# Reading an antibody interface on a carboxymuconolactone decarboxylase-like protein

The surface this antibody Fv covers is mostly helical, mixing charged and hydrophobic side chains, with loops from both ends of the target chain at its edges. It belongs to a carboxymuconolactone decarboxylase-like domain-containing protein from Nectriaceae.

Target sequence: MSQDQEFNETFKKGLAVRGEVLGEQYVTKAVESLQNEYWRPAQELITEYAWGTVWTRPGLDRKQRSLLTLAFLTAQKAYPELALHTKGALRNGLTEVEIREAILQSMIYLGVPVGIEAMRVTEKAIKEFQAENSAEASQAQSS

Starting antibody: VH: QVQLVQSGAEVKKPGASVKVSCKAFGYTFTSYDMHWVRQAPGQGLEWVGWINPNNGNTNYAQKFQGRVTMTRDTSISTAYMELSRLRSDDTAVYYCARKPRGLWDTDIWGQGTMVTVSS VL: DIQMTQSPSSVSASVGDRVTIACRASESITARLNWYQQRPGKAPQLLIYAGLIRSSGVPSRFSGSGSGTDFTLTINSLQPEDFATYYCQQSKNGRVTFGGGTKLEIK

A model of the two together, with the target as the first chain:
């Protein structure tokens, strides 16, 4: 279904927020999947409802929303998403220390074994993000 | 409401310099990069470079490196492009364009400024 | 810099026809690809961004597709007002390159 379907304004806003939080490279793959008939409805739902509808609301800032998201992904043992959102938390301005403290706080209520694995996942994601930023620093920093 | 208004047409002799201005209206000037693009008569679009109005950082196309300087005055929401050592093949319409720093939003173009370089 | 090869350089077509314009990048630009329409004597106007998303107010007969290095602009049911020149544009790594343009002439 190679569709010329119109994307609504909530979707477009969601796509922008998703790129700002999760990074352009990740969101580019999501945009490419819109041309895949099996994936398109899921990507539309995620982009419109999560990113366009909830992440855009006043009342909590992006740092606060990232803290909640890290805790929920830890609870669900959704480790690929936890790694992705750890990088998103850093883009939103959370520090390595703040991320560590969120996992420690979660560990008390979720159990130490869950928290230990979340520590490993988030530490790896932080190191990857720092390496990516060092490589990008040797290029233009706008546009 | 949102618009870019450029300075008027210029006629210059070879070897001179030209400075084109682009005044922004209706949005936060420092929140978007300002690009400059030119088009010689009958030719395609050619990117000259950009400036980040917030910090003054610039990036120029290789062809213009050493001849172009982009600046801005945030107090009057105005970007400038100065091209030196003009040649006849610099004759073109010069556009400013506000472009988002990500690629998920639309851009706004100025009306263009004709620069003619002739002996 | 990333080179953008646009084809064809010109095309003649009749009202109602389907026209396809291709743009190829010398390396992957992911989805950092825009399409512009430029009518004679006017500034370019954005048609498609991110390879496939129509800018507001752009008629549904315009569509974009592709990813990586190969991108396509399609105009379904060509109208007289579509007589213009079309450019692709990439913006990877903060540097911009335009394709050479495709002049669309209406028979």
């Amino acid at each position: 279904m190679s569709q010329d379907q119109e994307f609504n304004e909530t979707f477009k806003k969601g796509l922008a927020v998703r790129g700002e939080v999760l990074g352009e490279q990740y969101v580019t793959k999501a945009v490419e999947s819109l041309q895949n008939e099996y994936w398109r409805p899921a990507q539309e739902l995620i982009t419109e409802y999560a990113w366009g509808t909830v992440w855009t609301r006043p009342g909590l800032d992006r740092k606060q929303r990232s803290l909640l998201t890290l805790a929920f992904l830890t609870a669900q043992k959704a480790y690929p998403e936890l790694a992705l959102h750890t990088k998103g938390a850093l883009r939103n301005g959370l520090t390595e220390v703040e991320i560590r403290e969120a996992i420690l706080q979660s560990m008390i209520y979720l159990g130490v074994p869950v928290g230990i694995e979340a520590m490993r996942v988030t530490e790896k994601a932080i190191k990857e993000f720092q390496a990516e930023n060092s490589a990008e620093a040797s290029q233009a920093q706008s546009s | 409401q949102v618009q870019l208004v450029q300075s008027g047409a210029e006629v210059k002799k070879p070897g001179a310099s030209v400075k084109v201005s682009c005044k922004a209206f209706g949005y936060t000037f420092t929140s978007y990069d300002m690009h400059w693009v030119r088009q010689a008569p009958g030719q395609g679009l050619e990117w000259v470079g950009w400036i980040n109005p917030n910090n003054g950082n610039t990036n120029y196309a290789q062809k213009f490196q050493g001849r172009v300087t982009m600046t801005r005055d945030t107090s009057i929401s105005t970007a400038y492009m100065e091209l030196s050592r003009l040649r006849s093949d610099d004759t073109a319409v010069y556009y400013c364009a506000r472009k988002p720093r990500g690629l998920w939003d639309t851009d706004i173009w100025g009306q263009g400024t004709m620069v003619t370089v002739s002996s | 810099d990333i080179q953008m090869t646009q084809s064809p350089s010109s095309v003649s077509a009749s009202v109602g026809d389907r026209v396809t314009i291709a743009c190829r990048a010398s390396e992957s630009i992911t989805a950092r690809l825009n399409w512009y329409q430029q009518r004679p004597g006017k500034a370019p106007q954005l048609l498609i961004y991110a390879g496939l998303i129509r800018s507001s107010g752009v008629p549904s007969r315009f569509s974009g597709s592709g990813s990586g290095t190969d991108f396509t602009l399609t105009i379904n049911s060509l109208q007289p007002e579509d007589f213009a020149t079309y450019y692709c544009q990439q913006s990877k790594n903060g540097r911009v390159t335009f394709g050479g343009g495709t002049k669309l002439e209406i028979k």

Numbering runs sequentially along each chain. All structures and outcomes here are model predictions, untested by experiment. Each round makes replacements in the template, the best design so far.

## Round 1: heavy-chain Trp104→Met, light-chain Thr30→Tyr and Ile53→Trp

Heavy-chain Trp104, in CDR-H3, rests against target Leu15, Ala16 and Val27. Light-chain Thr30, in CDR-L1, meets target Thr28, while Ile53, in CDR-L2, meets target Phe7 and Lys12. Does replacing all three improve or worsen binding?

It worsens predicted binding greatly, and the template stays. The model cannot place this variant reliably. Reshaping several packing contacts at once may spoil the fit, but no single replacement can be blamed.

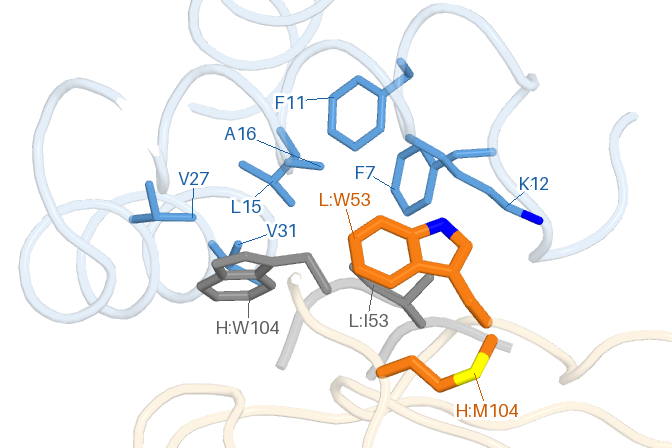
Light-chain Ile53→Trp and heavy-chain Trp104→Met, old side chains gray and new ones orange, with target residues including Phe7, Lys12, Leu15 and Val27 in blue. The close-ups each come from a single predicted structure, whose polar contacts are dashed; a bond that most other predictions lack is treated as absent in the text.

## Round 2: heavy-chain Asp105→Asn

This CDR-H3 aspartate has no lasting contact with the target. What's the verdict on removing its charge?

Favourable: predicted binding improves, and Asn105 joins the template. It makes no lasting contact either, but the antibody shifts. Heavy-chain Leu103 gains target Ala16 and heavy-chain Trp104 gains target Thr28, while heavy-chain Asp33 and His35 lose hydrogen bonds to the target's tail. The benefit seems indirect, perhaps arising from how the loop settles.

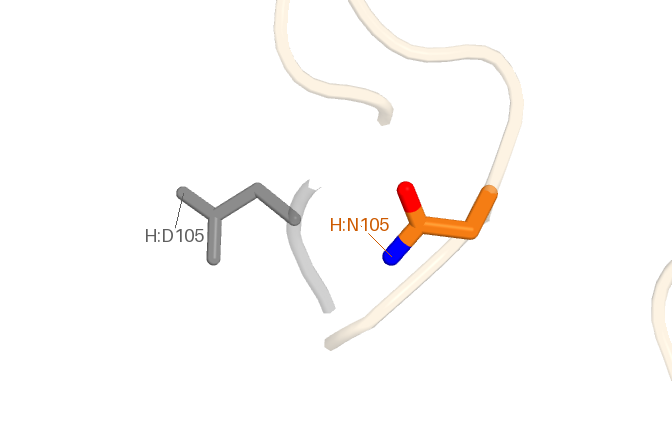
Heavy-chain Asp105→Asn, with the old binder laid onto the new pose.

## Round 3: light-chain Arg54→Met

In CDR-L2, Arg54 forms a salt bridge with target Glu6 and hydrogen-bonds to the backbone of target Asp4, while its own backbone bonds to target Lys12. Does methionine leave the target bound more firmly?

No, less firmly, the model predicts. Methionine lies against Glu6 and keeps the Lys12 bond, but loses both polar side-chain interactions, which probably explains the cost. Arginine stays.

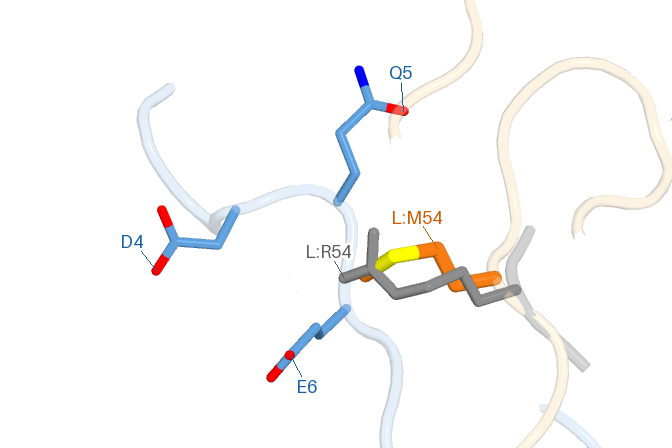
Light-chain Arg54→Met beside target Asp4, Gln5 and Glu6.

## Round 4: light-chain Ser56→Glu

Further along CDR-L2, Ser56 hydrogen-bonds to target Glu9. Is glutamate likely to hurt the interaction?

Yes, predicted binding weakens, so serine stays. The new carboxylate sits near that of Glu9, apparently trading a hydrogen bond for repulsion.

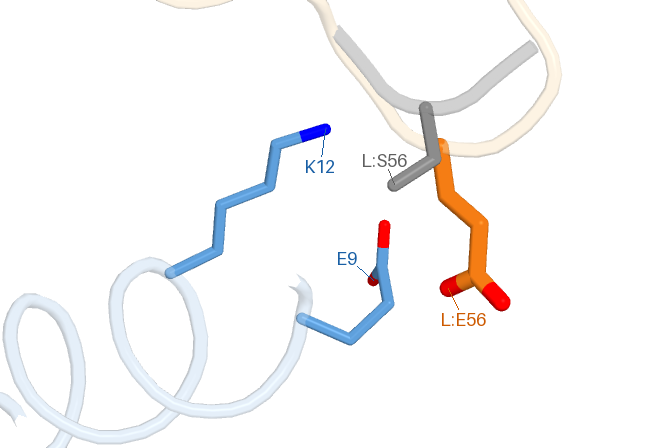
Light-chain Ser56→Glu beside target Glu9 and Lys12.

## Round 5: light-chain Thr30→Ser

Thr30 leans on target Thr28. Relative to the template, would removing its methyl group raise or lower binding?

Neither; predicted binding is about the same, and threonine is kept. Serine hydrogen-bonds to target Glu32, which may offset the lost packing.

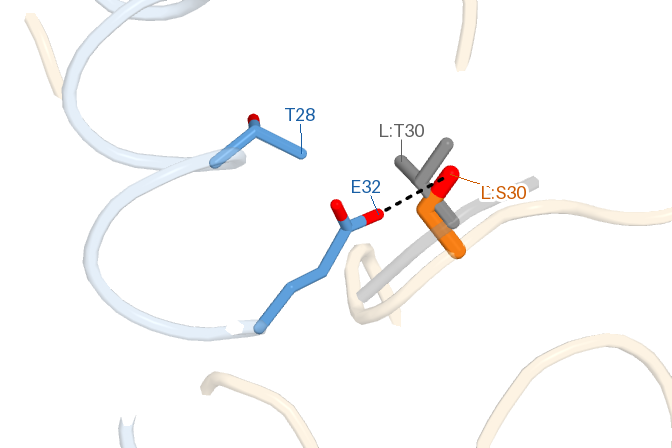
Light-chain Thr30→Ser beside target Thr28 and Glu32.

## Round 6: heavy-chain Asn57→Asp, light-chain Tyr49→Phe and Leu52→Val

Heavy-chain Asn57, in CDR-H2, grazes target Ala137 and Gln141. Light-chain framework Tyr49 brushes target Lys12 and Leu15, and Leu52, in CDR-L2, sits against target Phe7 and Gln35. Do these replacements improve or worsen binding?

They worsen it sharply in the prediction, and none is kept. No dependable pose emerges. Valine might fall short of leucine's partners, but that cannot be separated from the added charge or the missing hydroxyl.

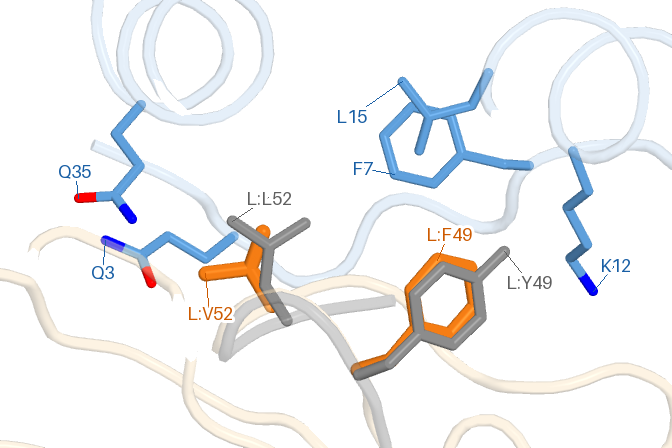
Light-chain Leu52→Val and Tyr49→Phe near target Phe7, Lys12, Leu15 and Gln35.

## Round 7: heavy-chain Trp104→Phe

In the current template, Trp104 lies against target Glu24, Val27 and Thr28. What's the verdict on a smaller aromatic ring?

Favourable: computed binding improves, and Phe104 enters the template. It keeps the same partners. Heavy-chain Leu103 now reaches target Val27, and light-chain Ala31 and Arg32 take over from Thr30 against target Thr28. The compact ring plausibly lets its neighbours close in.

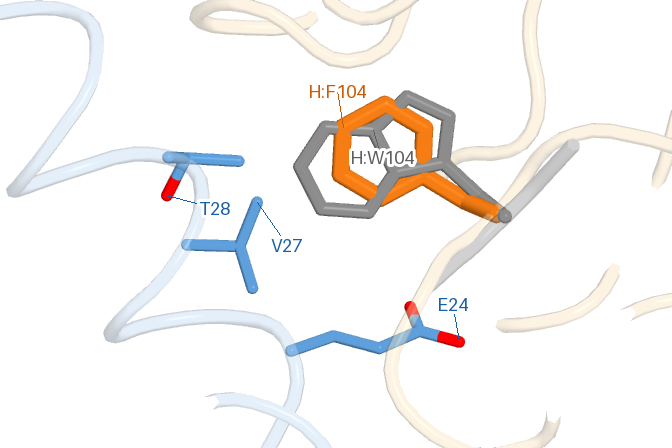
Heavy-chain Trp104→Phe beside target Glu24, Val27 and Thr28.

## Round 8: light-chain Ser91→Asp

Ser91, in CDR-L3, has no regular partner on the target. Does aspartate leave the target held more firmly?

No, far less firmly by prediction, so serine remains. Aspartate finds no partner either. Light-chain Gly66 gains a backbone hydrogen bond to target Gln35, but heavy-chain Phe104 and light-chain Ala31 and Leu52 lose packing against target Glu24, Thr28 and Val31, respectively. The charge may disturb the neighbouring loops.

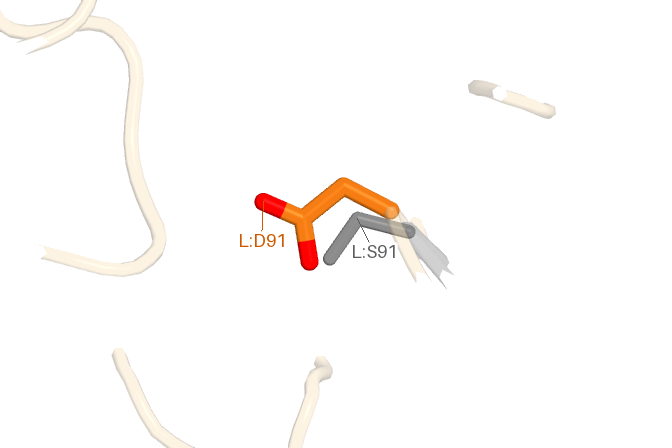
Light-chain Ser91→Asp, with no target residue near enough to draw.

## Round 9: light-chain Thr30→Ser

With heavy-chain Phe104 in place, light-chain Thr30 only skims target Thr28 and Glu32. Is serine likely to hurt in this setting?

No, the modelled interaction stays about the same, and the template is unchanged. Serine again hydrogen-bonds to Glu32, a bond perhaps worth little more than the bonds to water it displaces.

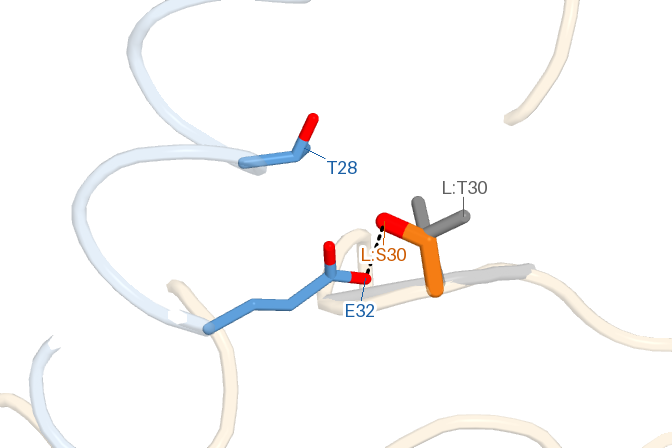
Light-chain Thr30→Ser with target Thr28 and Glu32.

## Round 10: heavy-chain Gly102→Glu, light-chain Leu52→Asp and Ser56→Met

Heavy-chain Gly102, in CDR-H3, lightly touches target Ala16, Gly19, Glu20, Glu24 and Val27. Light-chain Leu52 nestles against target Phe7, Val31 and Gln35, and light-chain Ser56 bonds to target Glu9. Would these replacements raise or lower binding?

Lower it greatly, the model predicts, and the template stands. Without a trustworthy pose, we can only list suspects: glutamate crowding an acidic patch, aspartate facing hydrophobic residues, and methionine giving up a hydrogen bond.

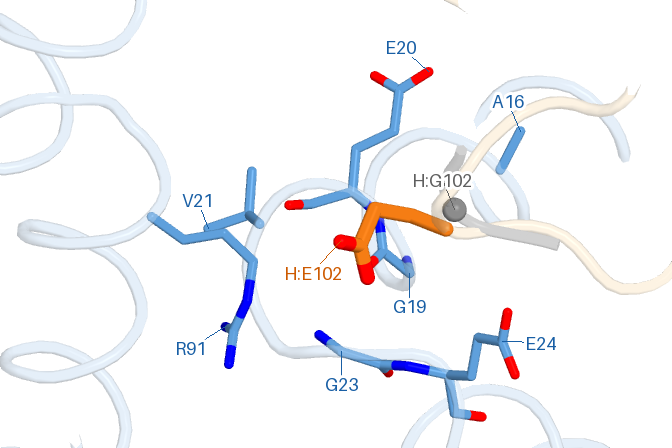
Heavy-chain Gly102→Glu laid onto the earlier design's pose, near target Ala16, Gly19, Glu20 and Glu24.

## Round 11: light-chain Ser55→Asp

Ser55, in CDR-L2, just reaches target Lys12. Does a negative charge here improve or worsen binding?

Neither; the prediction looks neutral, and the template keeps serine. Aspartate also only grazes the lysine, suggesting that the opposite charges are poorly placed for a salt bridge.

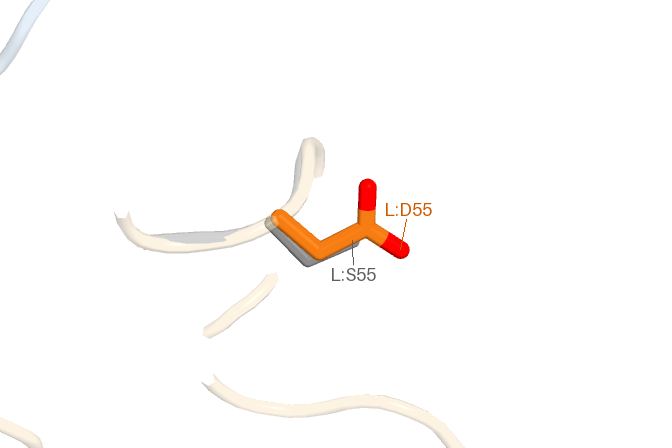
Light-chain Ser55→Asp, with no target residue near enough to draw.

## Round 12: light-chain Tyr49→Arg

Framework Tyr49 makes only glancing contact with target Lys12 and Leu15. What's the verdict on arginine?

Unfavourable, with much weaker predicted binding, so tyrosine stays. Arginine forms salt bridges with target Glu20 and Glu24 and bonds to the backbone of target Ala16, but the antibody sits in a different pose. Those attractive contacts presumably fail to repay the loss of the earlier arrangement.

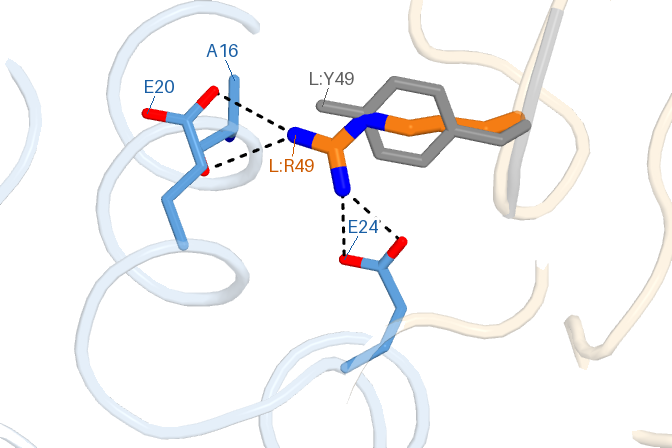
Light-chain Tyr49→Arg near target Ala16, Glu20 and Glu24, with the old binder laid onto the new pose.

## Round 13: heavy-chain Phe104→Arg

Phe104 presses against target Glu24, Val27 and Thr28. Does arginine hold the target more firmly?

No, far less firmly in the model, and phenylalanine is retained. Rather than pairing with Glu24, arginine merely brushes target Lys12. The pose shifts, and despite new contacts elsewhere, heavy-chain Leu103 loses target Ala16 and light-chain Ala31 loses target Thr28. This site seems to depend on aromatic packing.

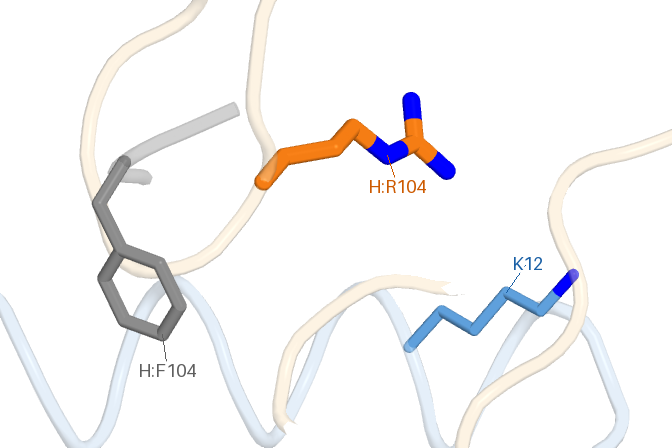
Heavy-chain Phe104→Arg near target Lys12, with the old binder laid onto the new pose.

## Round 14: heavy-chain Thr106→Leu, light-chain Gly51→Ile and Ser55→Asp

Neither heavy-chain Thr106, in CDR-H3, nor light-chain Gly51, in CDR-L2, consistently touches the target, and light-chain Ser55 grazes target Lys12. Is this combination likely to hurt the interaction?

No, it is predicted to help, and all three replacements are adopted. Ile51 lightly meets target Val31 and Gln35, Asp55 still grazes Lys12, and Leu106 has no lasting contact. Light-chain Gly66 gains a backbone hydrogen bond to target Gln35, while light-chain Ala50 loses target Val31 and heavy-chain Gln65 loses its bond to target Ser143. Asp55 alone looks neutral, so the hydrophobic replacements may be responsible, but neither is isolated and the contacts do not clearly explain the gain.

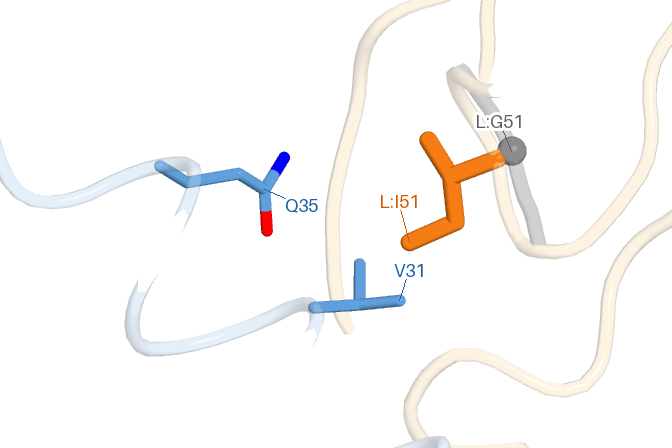
Light-chain Gly51→Ile beside target Val31 and Gln35.

## The resulting design

The best design carries heavy-chain Trp104→Phe, Asp105→Asn and Thr106→Leu, with light-chain Gly51→Ile and Ser55→Asp. It is predicted to bind far better than the starting antibody, through a confidently modelled interface.

Its sequence: VH: QVQLVQSGAEVKKPGASVKVSCKAFGYTFTSYDMHWVRQAPGQGLEWVGWINPNNGNTNYAQKFQGRVTMTRDTSISTAYMELSRLRSDDTAVYYCARKPRGLFNLDIWGQGTMVTVSS VL: DIQMTQSPSSVSASVGDRVTIACRASESITARLNWYQQRPGKAPQLLIYAILIRDSGVPSRFSGSGSGTDFTLTINSLQPEDFATYYCQQSKNGRVTFGGGTKLEIK

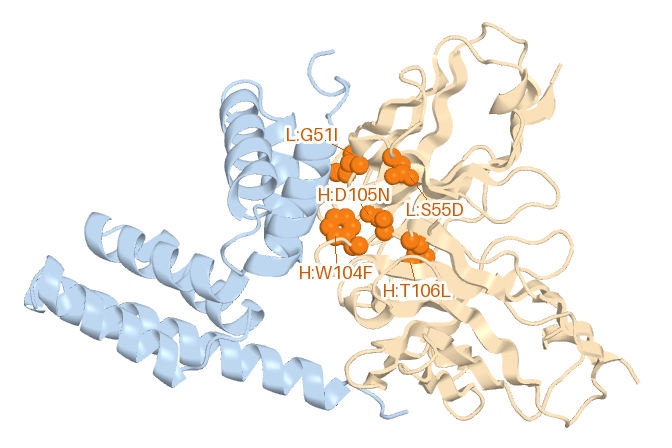
The whole final complex, target pale blue and binder pale orange, with side chains that differ from the start as orange spheres.

## What this target wants

The predictions favour hydrophobic packing from CDR-H3: heavy-chain Leu103 on target Leu15, Ala16 and Val27, and a compact aromatic at heavy-chain position 104 on target Glu24, Val27 and Thr28. Positive partners for Glu24 come from heavy-chain Lys99 and light-chain Arg32. Heavy-chain Gly56, Thr58, Tyr60 and Gln65 hold the target's tail, though no round varies them.

On the light chain, the favoured design keeps aliphatic Leu52 and Ile53 against target Phe7, positive Arg54 opposite target Glu6, and small, polar Ser56 beside target Glu9. Light-chain position 30 tolerates serine, and position 55 aspartate.

The predictions argue against acids at light-chain positions 56 and 91, methionine in place of light-chain Arg54, and arginine in place of light-chain Tyr49 or heavy-chain Phe104. They also counsel caution in changing several contact residues together. A new hydrogen bond or salt bridge is worth judging by what happens to the packing around it.